Antibody variants against a bacterial helix-turn-helix transcriptional regulator

The target is a bacterial helix-turn-helix transcriptional regulator: MNRIRDLREDRDLRQIDVSKGTGIDQKTLSNYETGKTNPDSYSIIKLAEFFQVSTDYLLGYSTISIKNHQNVINRLERIEQELSEIKKAIQNS

The starting antibody Fv, numbered sequentially along each chain, is: VH: QVQLVQSGAEVKKPGSSVKVSCKASGYTFTRYFISWVRQAPGQGLEYLGIIFPANGTANYNEKFKGRVTITADKSTSTAYMELSSLRSEDTAVYYCARSPYGARGPNTGNDVWGQGTMVTVSS VL: DVVMTQSPLSLPVTLGQPASISCRSSQSLLDSDGDTWLYWFQQRPGQSPRRLIYKASNRASGVPDRFSGSGSGTDFTLKISRVEAEDVGVYYCMQDNQYPLTFGQGTKLEIK

Modelled complex:
């Protein structure tokens, strides 16, 4: 139902990386991903902020992860910077 | 071109606090964790904690939780580490290091380090 | 916490000869995806640490090919095939498989 595992795996993140970025302990995060427990509203907000998606998308109620035009513009700028960093990393390896 | 530049050396008295800055450049500051590591003279490396600058979430080594505060200012691309209730045992070089957001590929595990900040606590 | 144990703690080496540093973890550093979260750092005298090896066996950019990492599970080795004068310093292993990040005690490499 929720997209927590999908969002994590799409970004090549470990559960410990999400834990570092949200303050949610790794065991609790694992239970959210398997559906053993459901995240509370605080955890939903922290996860949505970390993954940079809407809460509706995080919970699987929306197929659109971006809320408005400015968010799309911001993401395009970040993608451009990520590509530049990847090129530098490849050149340095 | 990726750089972490730290604030200068400090001399402190026991019981006071110190705040070390770490200014990032050459990369997207909010896309990487910043970790803090210290090294007492002649000793090994000791982990203090980590921050994700995009949302300000910090996690601390329990050994230092209660005395260490790690923050970040996105507008200046600067991370800060503050250590309170200083003791002589806190004399060390304090390093910031970049830790990747994505866990795979060549950009994993403290890939860029600051130059270090010597903090001397003398009674 | 994952305990990282290095041996030897002091390693005098003749120029041009190989060197080997061992690191043992108290828990496996292998994750479910087959990645091993073990790193090696070099700290030359008076300098910041520098990453040499990431994920047990991958050489970081700009690191000479005389440096190599190997090992799996709990036992890891850093090898220098032919020691040069600029290799003097302290070498640390580090794990990032479990929080908090932990380092080995360091191995001081010296030219004898």
């Amino acid at each position: 139902m929720n997209r927590i595992r999908d969002l994590r795996e799409d970004r090549d993140l470990r559960q410990i990386d999400v834990s570092k970025g949200t303050g949610i302990d790794q065991k609790t995060l694992s239970n959210y991903e398997t559906g053993k427990t459901n995240p509370d509203s605080y955890s939903i907000i922290k996860l949505a902020e970390f993954f940079q998606v809407s809460t509706d998308y995080l919970l699987g109620y929306s197929t659109i992860s971006i809320k408005n035009h400015q968010n799309v513009i911001n993401r395009l700028e970040r993608i451009e910077q990520e590509l530049s960093e990847i090129k530098k990393a490849i050149q340095n390896s | 071109q990726v750089q972490l530049v730290q604030s200068g050396a400090e001399v402190k008295k026991p019981g006071s606090s110190v705040k070390v800055s770490c200014k990032a450049s050459g990369y997207t500051f909010t896309r990487y964790f910043i970790s803090w590591v210290r090294q007492a003279p002649g000793q090994g490396l000791e982990y203090l904690g980590i921050i994700f600058p995009a949302n300000g979430t910090a996690n601390y080594n329990e050994k230092f939780k209660g005395r260490v505060t790690i923050t970040a200012d996105k507008s200046t691309s600067t991370a800060y580490m503050e250590l309170s209730s200083l003791r002589s045992e806190d004399t060390a070089v304090y390093y910031c290091a970049r830790s990747p957001y994505g866990a795979r590929g060549p950009n994993t595990g403290n890939d860029v380090w600051g130059q270090g900040t010597m903090v001397t606590v003398s009674s | 916490d994952v305990v990282m144990t290095q041996s030897p703690l002091s390693l005098p080496v003749t120029l041009g000869q190989p060197a080997s540093i061992s690191c043992r973890s108290s828990q496996s550093l292998l994750d479910s995806d087959g990645d091993t979260w073990l790193y090696w750092f070099q700290q030359r005298p008076g300098q910041s640490p520098r990453r040499l090896i990431y994920k047990a066996s991958n050489r970081a950019s700009g690191v000479p090919d005389r440096f190599s990492g190997s090992g799996s599970g709990t036992d890891f080795t850093l090898k220098i095939s032919r020691v040069e004068a600029e290799d003097v310093g302290v070498y640390y292993c580090m794990q990032d498989n479990q929080y908090p990040l932990t380092f080995g005690q360091g191995t001081k490499l010296e030219i004898k």

Nothing here is measured in a lab: the structures are predicted, and each effect is judged by computation.

Q: What happens with the replacement VH Y32V, in CDR-H1?

A: It is predicted to be neutral, and the starting design remains the template, the best design so far. Valine cannot make the tyrosine's hydrogen bond to target E85, and VH Y101 loses its bond to the target F50 backbone. A new salt bridge from VH R104 to target D12 may compensate.

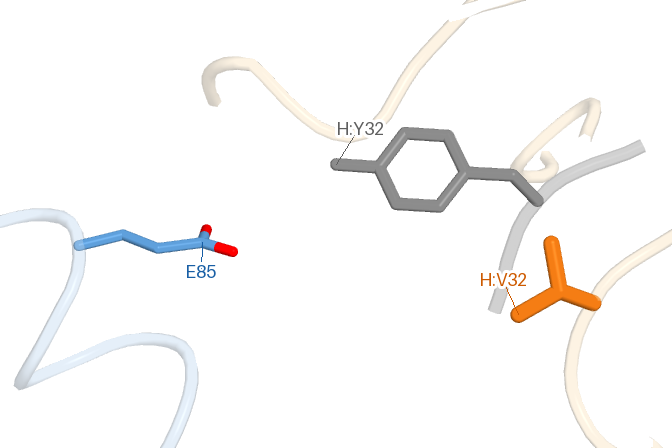
VH Y32V beside target E85, with the old side chain in gray, the new one in orange and the target in blue. Each close-up shows one of several predicted models, with close polar atoms joined by dashes; some don't hold up in repeat predictions, and the text doesn't count them.

Q: How does VH N107V + VL D96T, in CDR-H3 and CDR-L3, compare?

A: It ranks far lower, and the complex cannot be modelled reliably. In the template, VH N107 has no stable contact, whereas VL D96 forms salt bridges with target R14 and K20 and a backbone hydrogen bond to R14. Losing that negative charge is the likelier cause, though the pair does not isolate it.

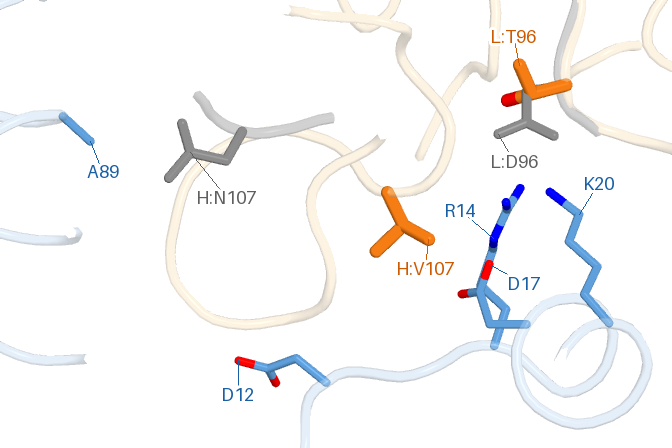
VH N107V + VL D96T laid onto the template's pose, near target R14, K20 and A89.

Q: What about VH N59Y, in CDR-H2?

A: This is predicted to be strongly deleterious. The asparagine hydrogen-bonds to the backbone of target K20. A bulky ring may not fit there, but the variant's placement is too uncertain to tell.

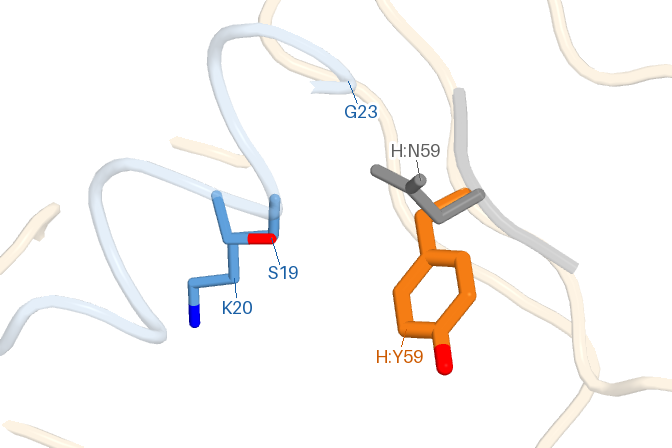
VH N59Y with target S19, K20 and G23.

Q: Where does VH R104Y, in CDR-H3, rank?

A: About level with the template, which stays. The arginine rests against target D12, while the tyrosine finds no lasting partner. The binder shifts and VH Y101 loses its hydrogen bond to the target F50 backbone, so neither contact seems decisive in this template.

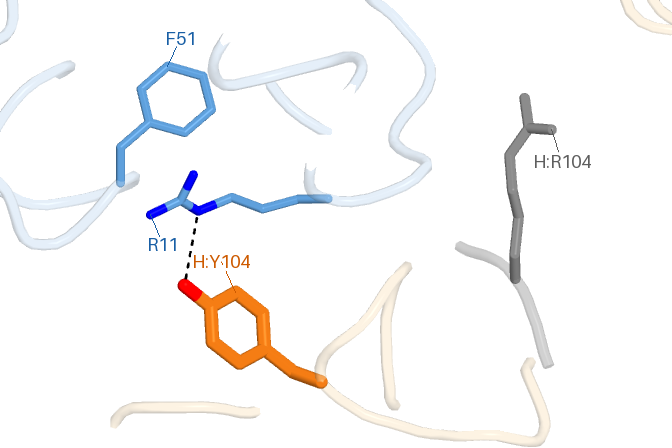
VH R104Y near target R11 and F51, with the old binder laid onto the new pose.

Q: What follows from VH G102H + N110M, both in CDR-H3?

A: The pair ranks higher and becomes the template. The glycine only grazes target R11, D12 and L13, whereas histidine lies against R11 and hydrogen-bonds to its backbone. VH R104 also gains a backbone-to-backbone bond with target D12. VH position 110 has no stable contact before or after, so the histidine, with a ring that can both pack and bond, is the more plausible contributor, although neither is tested alone.

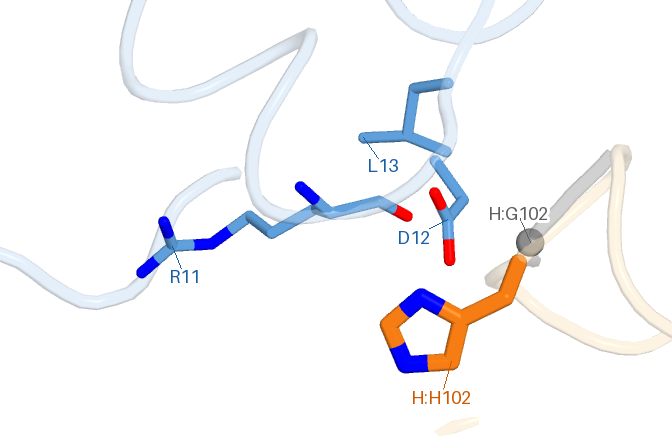
VH G102H with target R11, D12 and L13.

Q: How does VH T57V, in CDR-H2, fare?

A: It is predicted to be beneficial and is carried forward. Valine has threonine's shape with a methyl in place of the hydroxyl. It still touches target G21 and T22, and trades a hydrogen bond to target K46 for packing. VH N59 loses its bond to the target K20 backbone. The fit may be snugger, but the contacts do not clearly explain the gain.

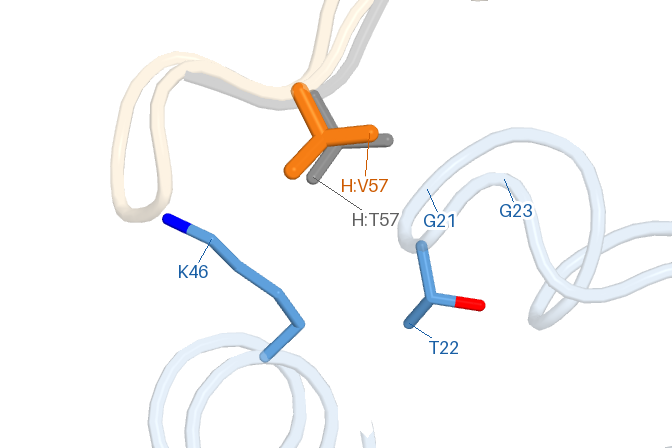
VH T57V near target G21, T22 and K46, with the old binder laid onto the new pose.

Q: And VH F52N, in the same loop?

A: It ranks lower. Phenylalanine sits against target F50, while asparagine instead touches target G21 and bonds to its backbone. The binder shifts, and although VH N59 regains its bond to target K20, packing is lost between VH F33 and target F50, VH N55 and target E49, and VH V57 and target G21. Polar bonds apparently do not repay the loss of aromatic packing.

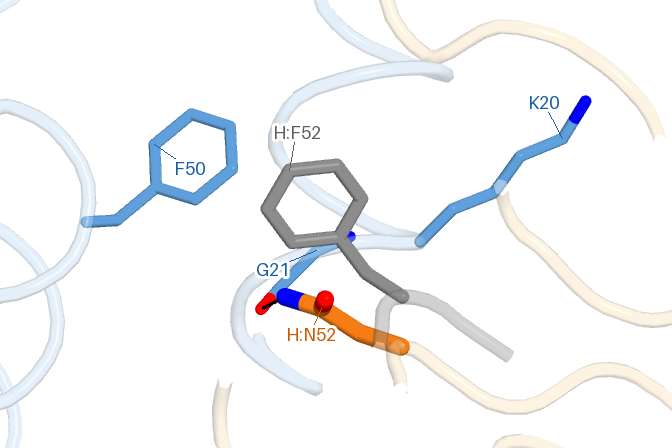
VH F52N with target K20, G21 and F50.

Q: What does VH A54G, also in CDR-H2, do?

A: It ranks higher and joins the template. Alanine brushes target E49 and Q52, and glycine brushes only E49, while in another loop VH H102 gains contact with target N74. Glycine's backbone freedom may let the binder settle differently, since the local contacts explain little.

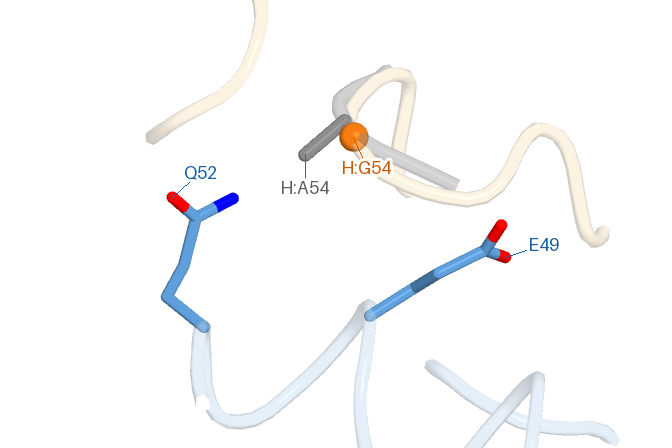
VH A54G with target E49 and Q52.

Q: What comes of VL W37Q + S61R, in CDR-L1 and CDR-L2?

A: The pair is predicted to be strongly deleterious, leaving no dependable model of the complex. In the template, the tryptophan lies against target R14, and the serine hydrogen-bonds to target E82 and touches E85. Removing a broad ring from beside an arginine could hurt, as could crowding the serine's site.

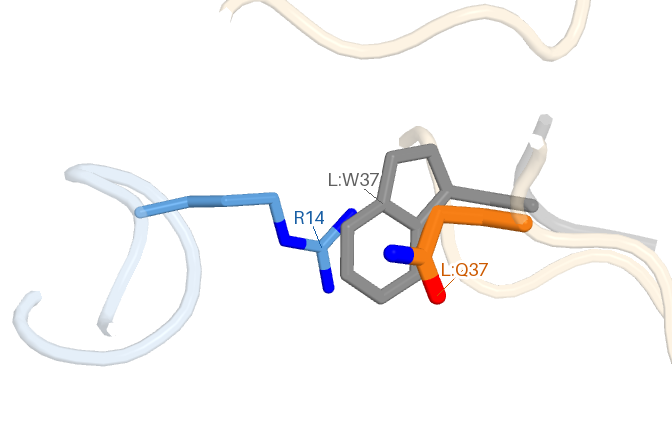
VL W37Q laid onto the template's pose, beside target R14.

Q: How does VH F33Y + D111I, in CDR-H1 and CDR-H3, turn out?

A: It ranks far lower. Tyrosine keeps the phenylalanine's contacts with target K20, G21 and F50 and adds a hydrogen bond to the D17 backbone. Isoleucine removes a like-charge pairing with target E85, along with the packing there. Those changes look tolerable, but VH R31 loses its salt bridge to target E77, and VH P100 and H102 part from target Q81 and N74. These wider losses may explain the drop, and either replacement could cause them.

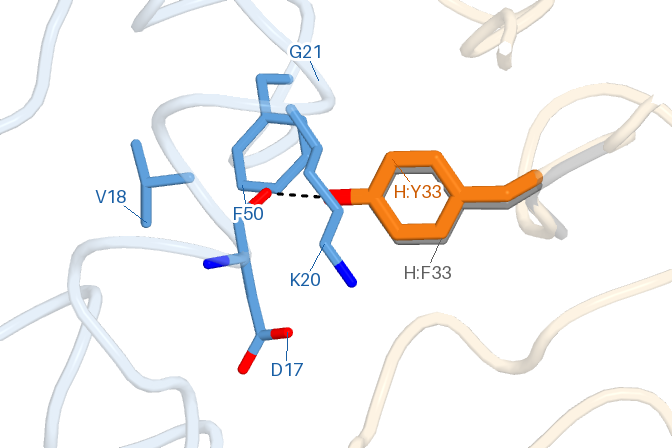
VH F33Y with target D17, K20, G21 and F50.

Q: What is the effect of VH I50R + N59D, both in CDR-H2?

A: The prediction is strongly deleterious. Aspartate gives up the asparagine's hydrogen bond to the target S19 backbone and gains a salt bridge with target K20. However, the arginine hardly reaches that lysine, which the isoleucine packs against. VH F33 also leaves it, and VH H102 loses target E77. Lysine has a long hydrocarbon stem, and covering it may matter more than adding another opposite charge.

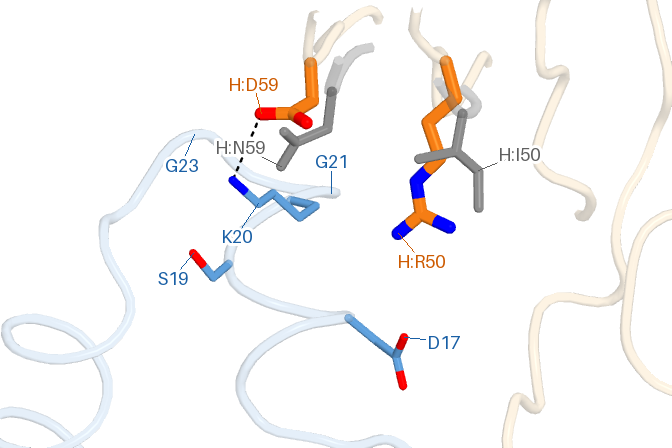
VH I50R + N59D with target D17, S19, K20 and G21.

Q: Where does VL S61V + L101E, in CDR-L2 and CDR-L3, land?

A: It ranks about the same, so the template is unchanged. Valine loses the serine's contacts with target E82 and E85, while glutamate forms a salt bridge with target K20, which the leucine only skims. The effects may cancel, or both may be small.

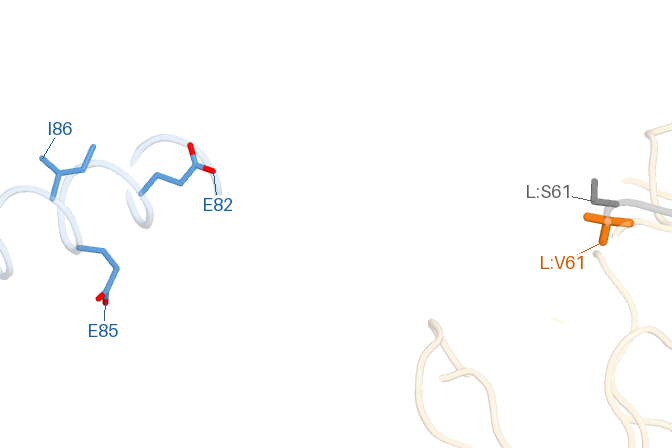
VL S61V with target E82, E85 and I86.

Q: What happens with VH P100Q, in CDR-H3?

A: It ranks far lower. Proline rests on target Q81, and glutamine makes no steady contact. VH R31 loses its salt bridge to target E77, and VH H102 loses its bond to E77 and its packing with target N74. Proline's rigid ring probably holds the loop in a shape that supports these contacts.

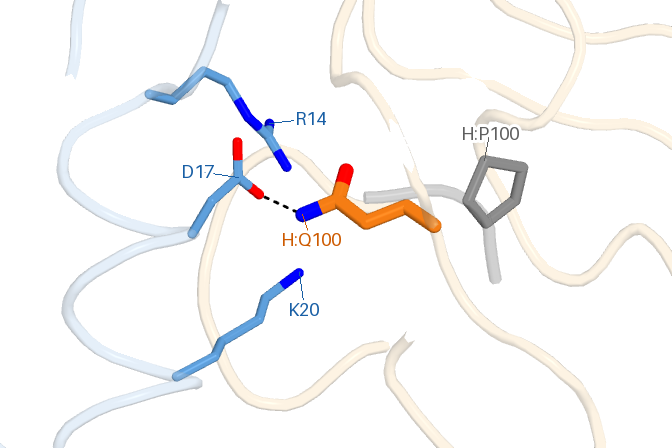
VH P100Q with target R14, D17 and K20, the old binder laid onto the new pose.

Q: And VH P100I + VL W37L, in CDR-H3 and CDR-L1?

A: This is predicted to be strongly deleterious, with no trustworthy placement on the target. Both new side chains are hydrophobic, but they lack the rings that meet target Q81 and R14. Losing the proline could suffice, as VH P100Q suggests, so the tryptophan's share remains uncertain.

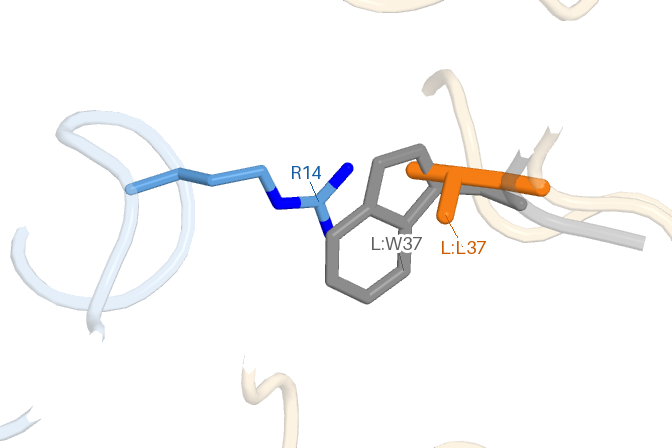
VL W37L beside target R14.

Q: How does VH H102Y + R104N, in CDR-H3, compare?

A: It ranks far below the template. Tyrosine still touches target R11 and R78 and bonds to N74, but lacks the histidine's hydrogen bonds with target R11, E77 and Q81. Asparagine stays against target D12 without the arginine's backbone bond or its contact with target R14. VH A103 and P106 lose backbone bonds to target D12 and Q81 too, suggesting that the pair unseats much of the loop.

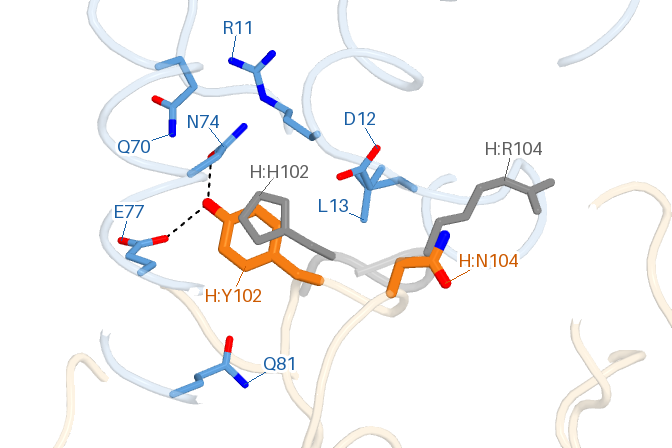
VH H102Y + R104N with target R11, D12, N74, E77 and Q81.

Q: What does VL Y99W, in CDR-L3, do?

A: It is predicted to be neutral and is not kept. Both rings lie against target K20, so either aromatic face seems to serve.

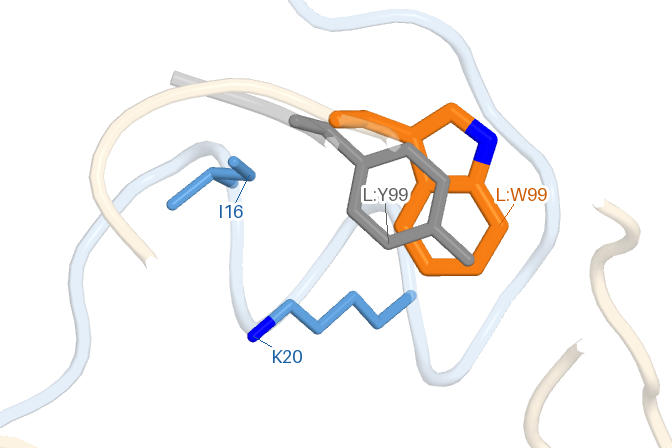
VL Y99W with target I16 and K20.

Q: What about VH V57S, in CDR-H2?

A: The ranking hardly moves, and valine stays. Serine keeps the contact with target T22 but loses G21 and K46, while VH N55 picks up packing against K46. That neighbor may compensate, so the position does not appear to require a hydrophobic side chain.

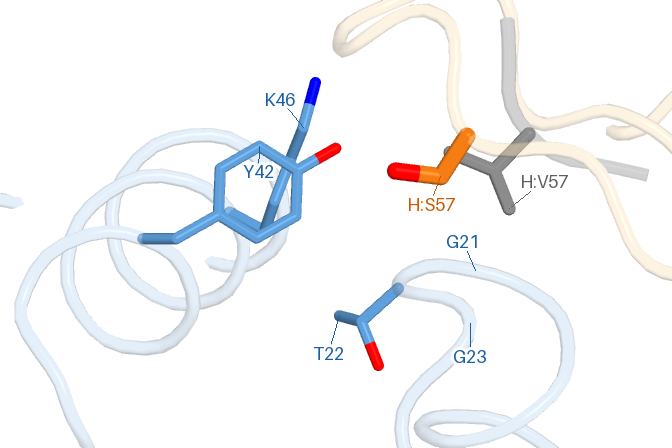
VH V57S with target G21, T22 and K46.

Q: How does VH R104Y, in CDR-H3, fare on the present template?

A: Here it ranks far lower. The arginine now touches target D12 and R14 and shares a backbone bond with D12, whereas tyrosine only grazes target R78. VH R31, P100 and H102 also lose interactions with target Q52, Q81 and R11, respectively. The same replacement is neutral in the starting design, probably because the loop has less to lose there.

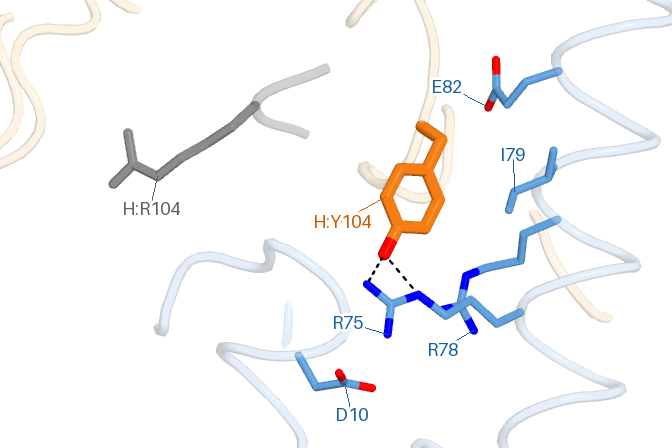
VH R104Y near target D10, R78 and E82, with the old binder laid onto the new pose.

The best design carries VH A54G + T57V + G102H + N110M, ranks far higher than the start and has a confidently predicted interface: VH: QVQLVQSGAEVKKPGSSVKVSCKASGYTFTRYFISWVRQAPGQGLEYLGIIFPGNGVANYNEKFKGRVTITADKSTSTAYMELSSLRSEDTAVYYCARSPYHARGPNTGMDVWGQGTMVTVSS VL: DVVMTQSPLSLPVTLGQPASISCRSSQSLLDSDGDTWLYWFQQRPGQSPRRLIYKASNRASGVPDRFSGSGSGTDFTLKISRVEAEDVGVYYCMQDNQYPLTFGQGTKLEIK

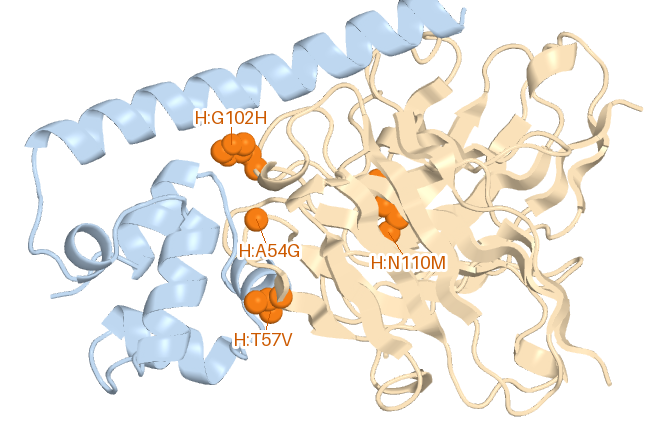
The whole final complex, with the target in pale blue, the binder in pale orange and side chains that differ from the start as orange spheres.

Against this target, the predictions favor a CDR-H3 that bridges target R11 and D12 and the helix bearing N74, E77 and Q81. That means a rigid proline at VH 100, a histidine that packs and hydrogen-bonds at VH 102, and arginine at VH 104.

Around target K20, G21 and F50, they favor aromatic and aliphatic packing from VH F33, I50 and F52, supported by glycine at VH 54 and a compact asparagine at VH 59. Valine or serine serves at VH 57, and tyrosine or tryptophan at VL 99. Target R14 is met by the ring of VL W37 and the charge of VL D96, which also pairs with target K20, although both binder positions are tested only in paired replacements.

The predictions disfavor a bulky ring at VH 59, a small polar residue at VH 52, and disturbing CDR-H3 once it is seated. They also caution against trading established packing for a new hydrogen bond or salt bridge.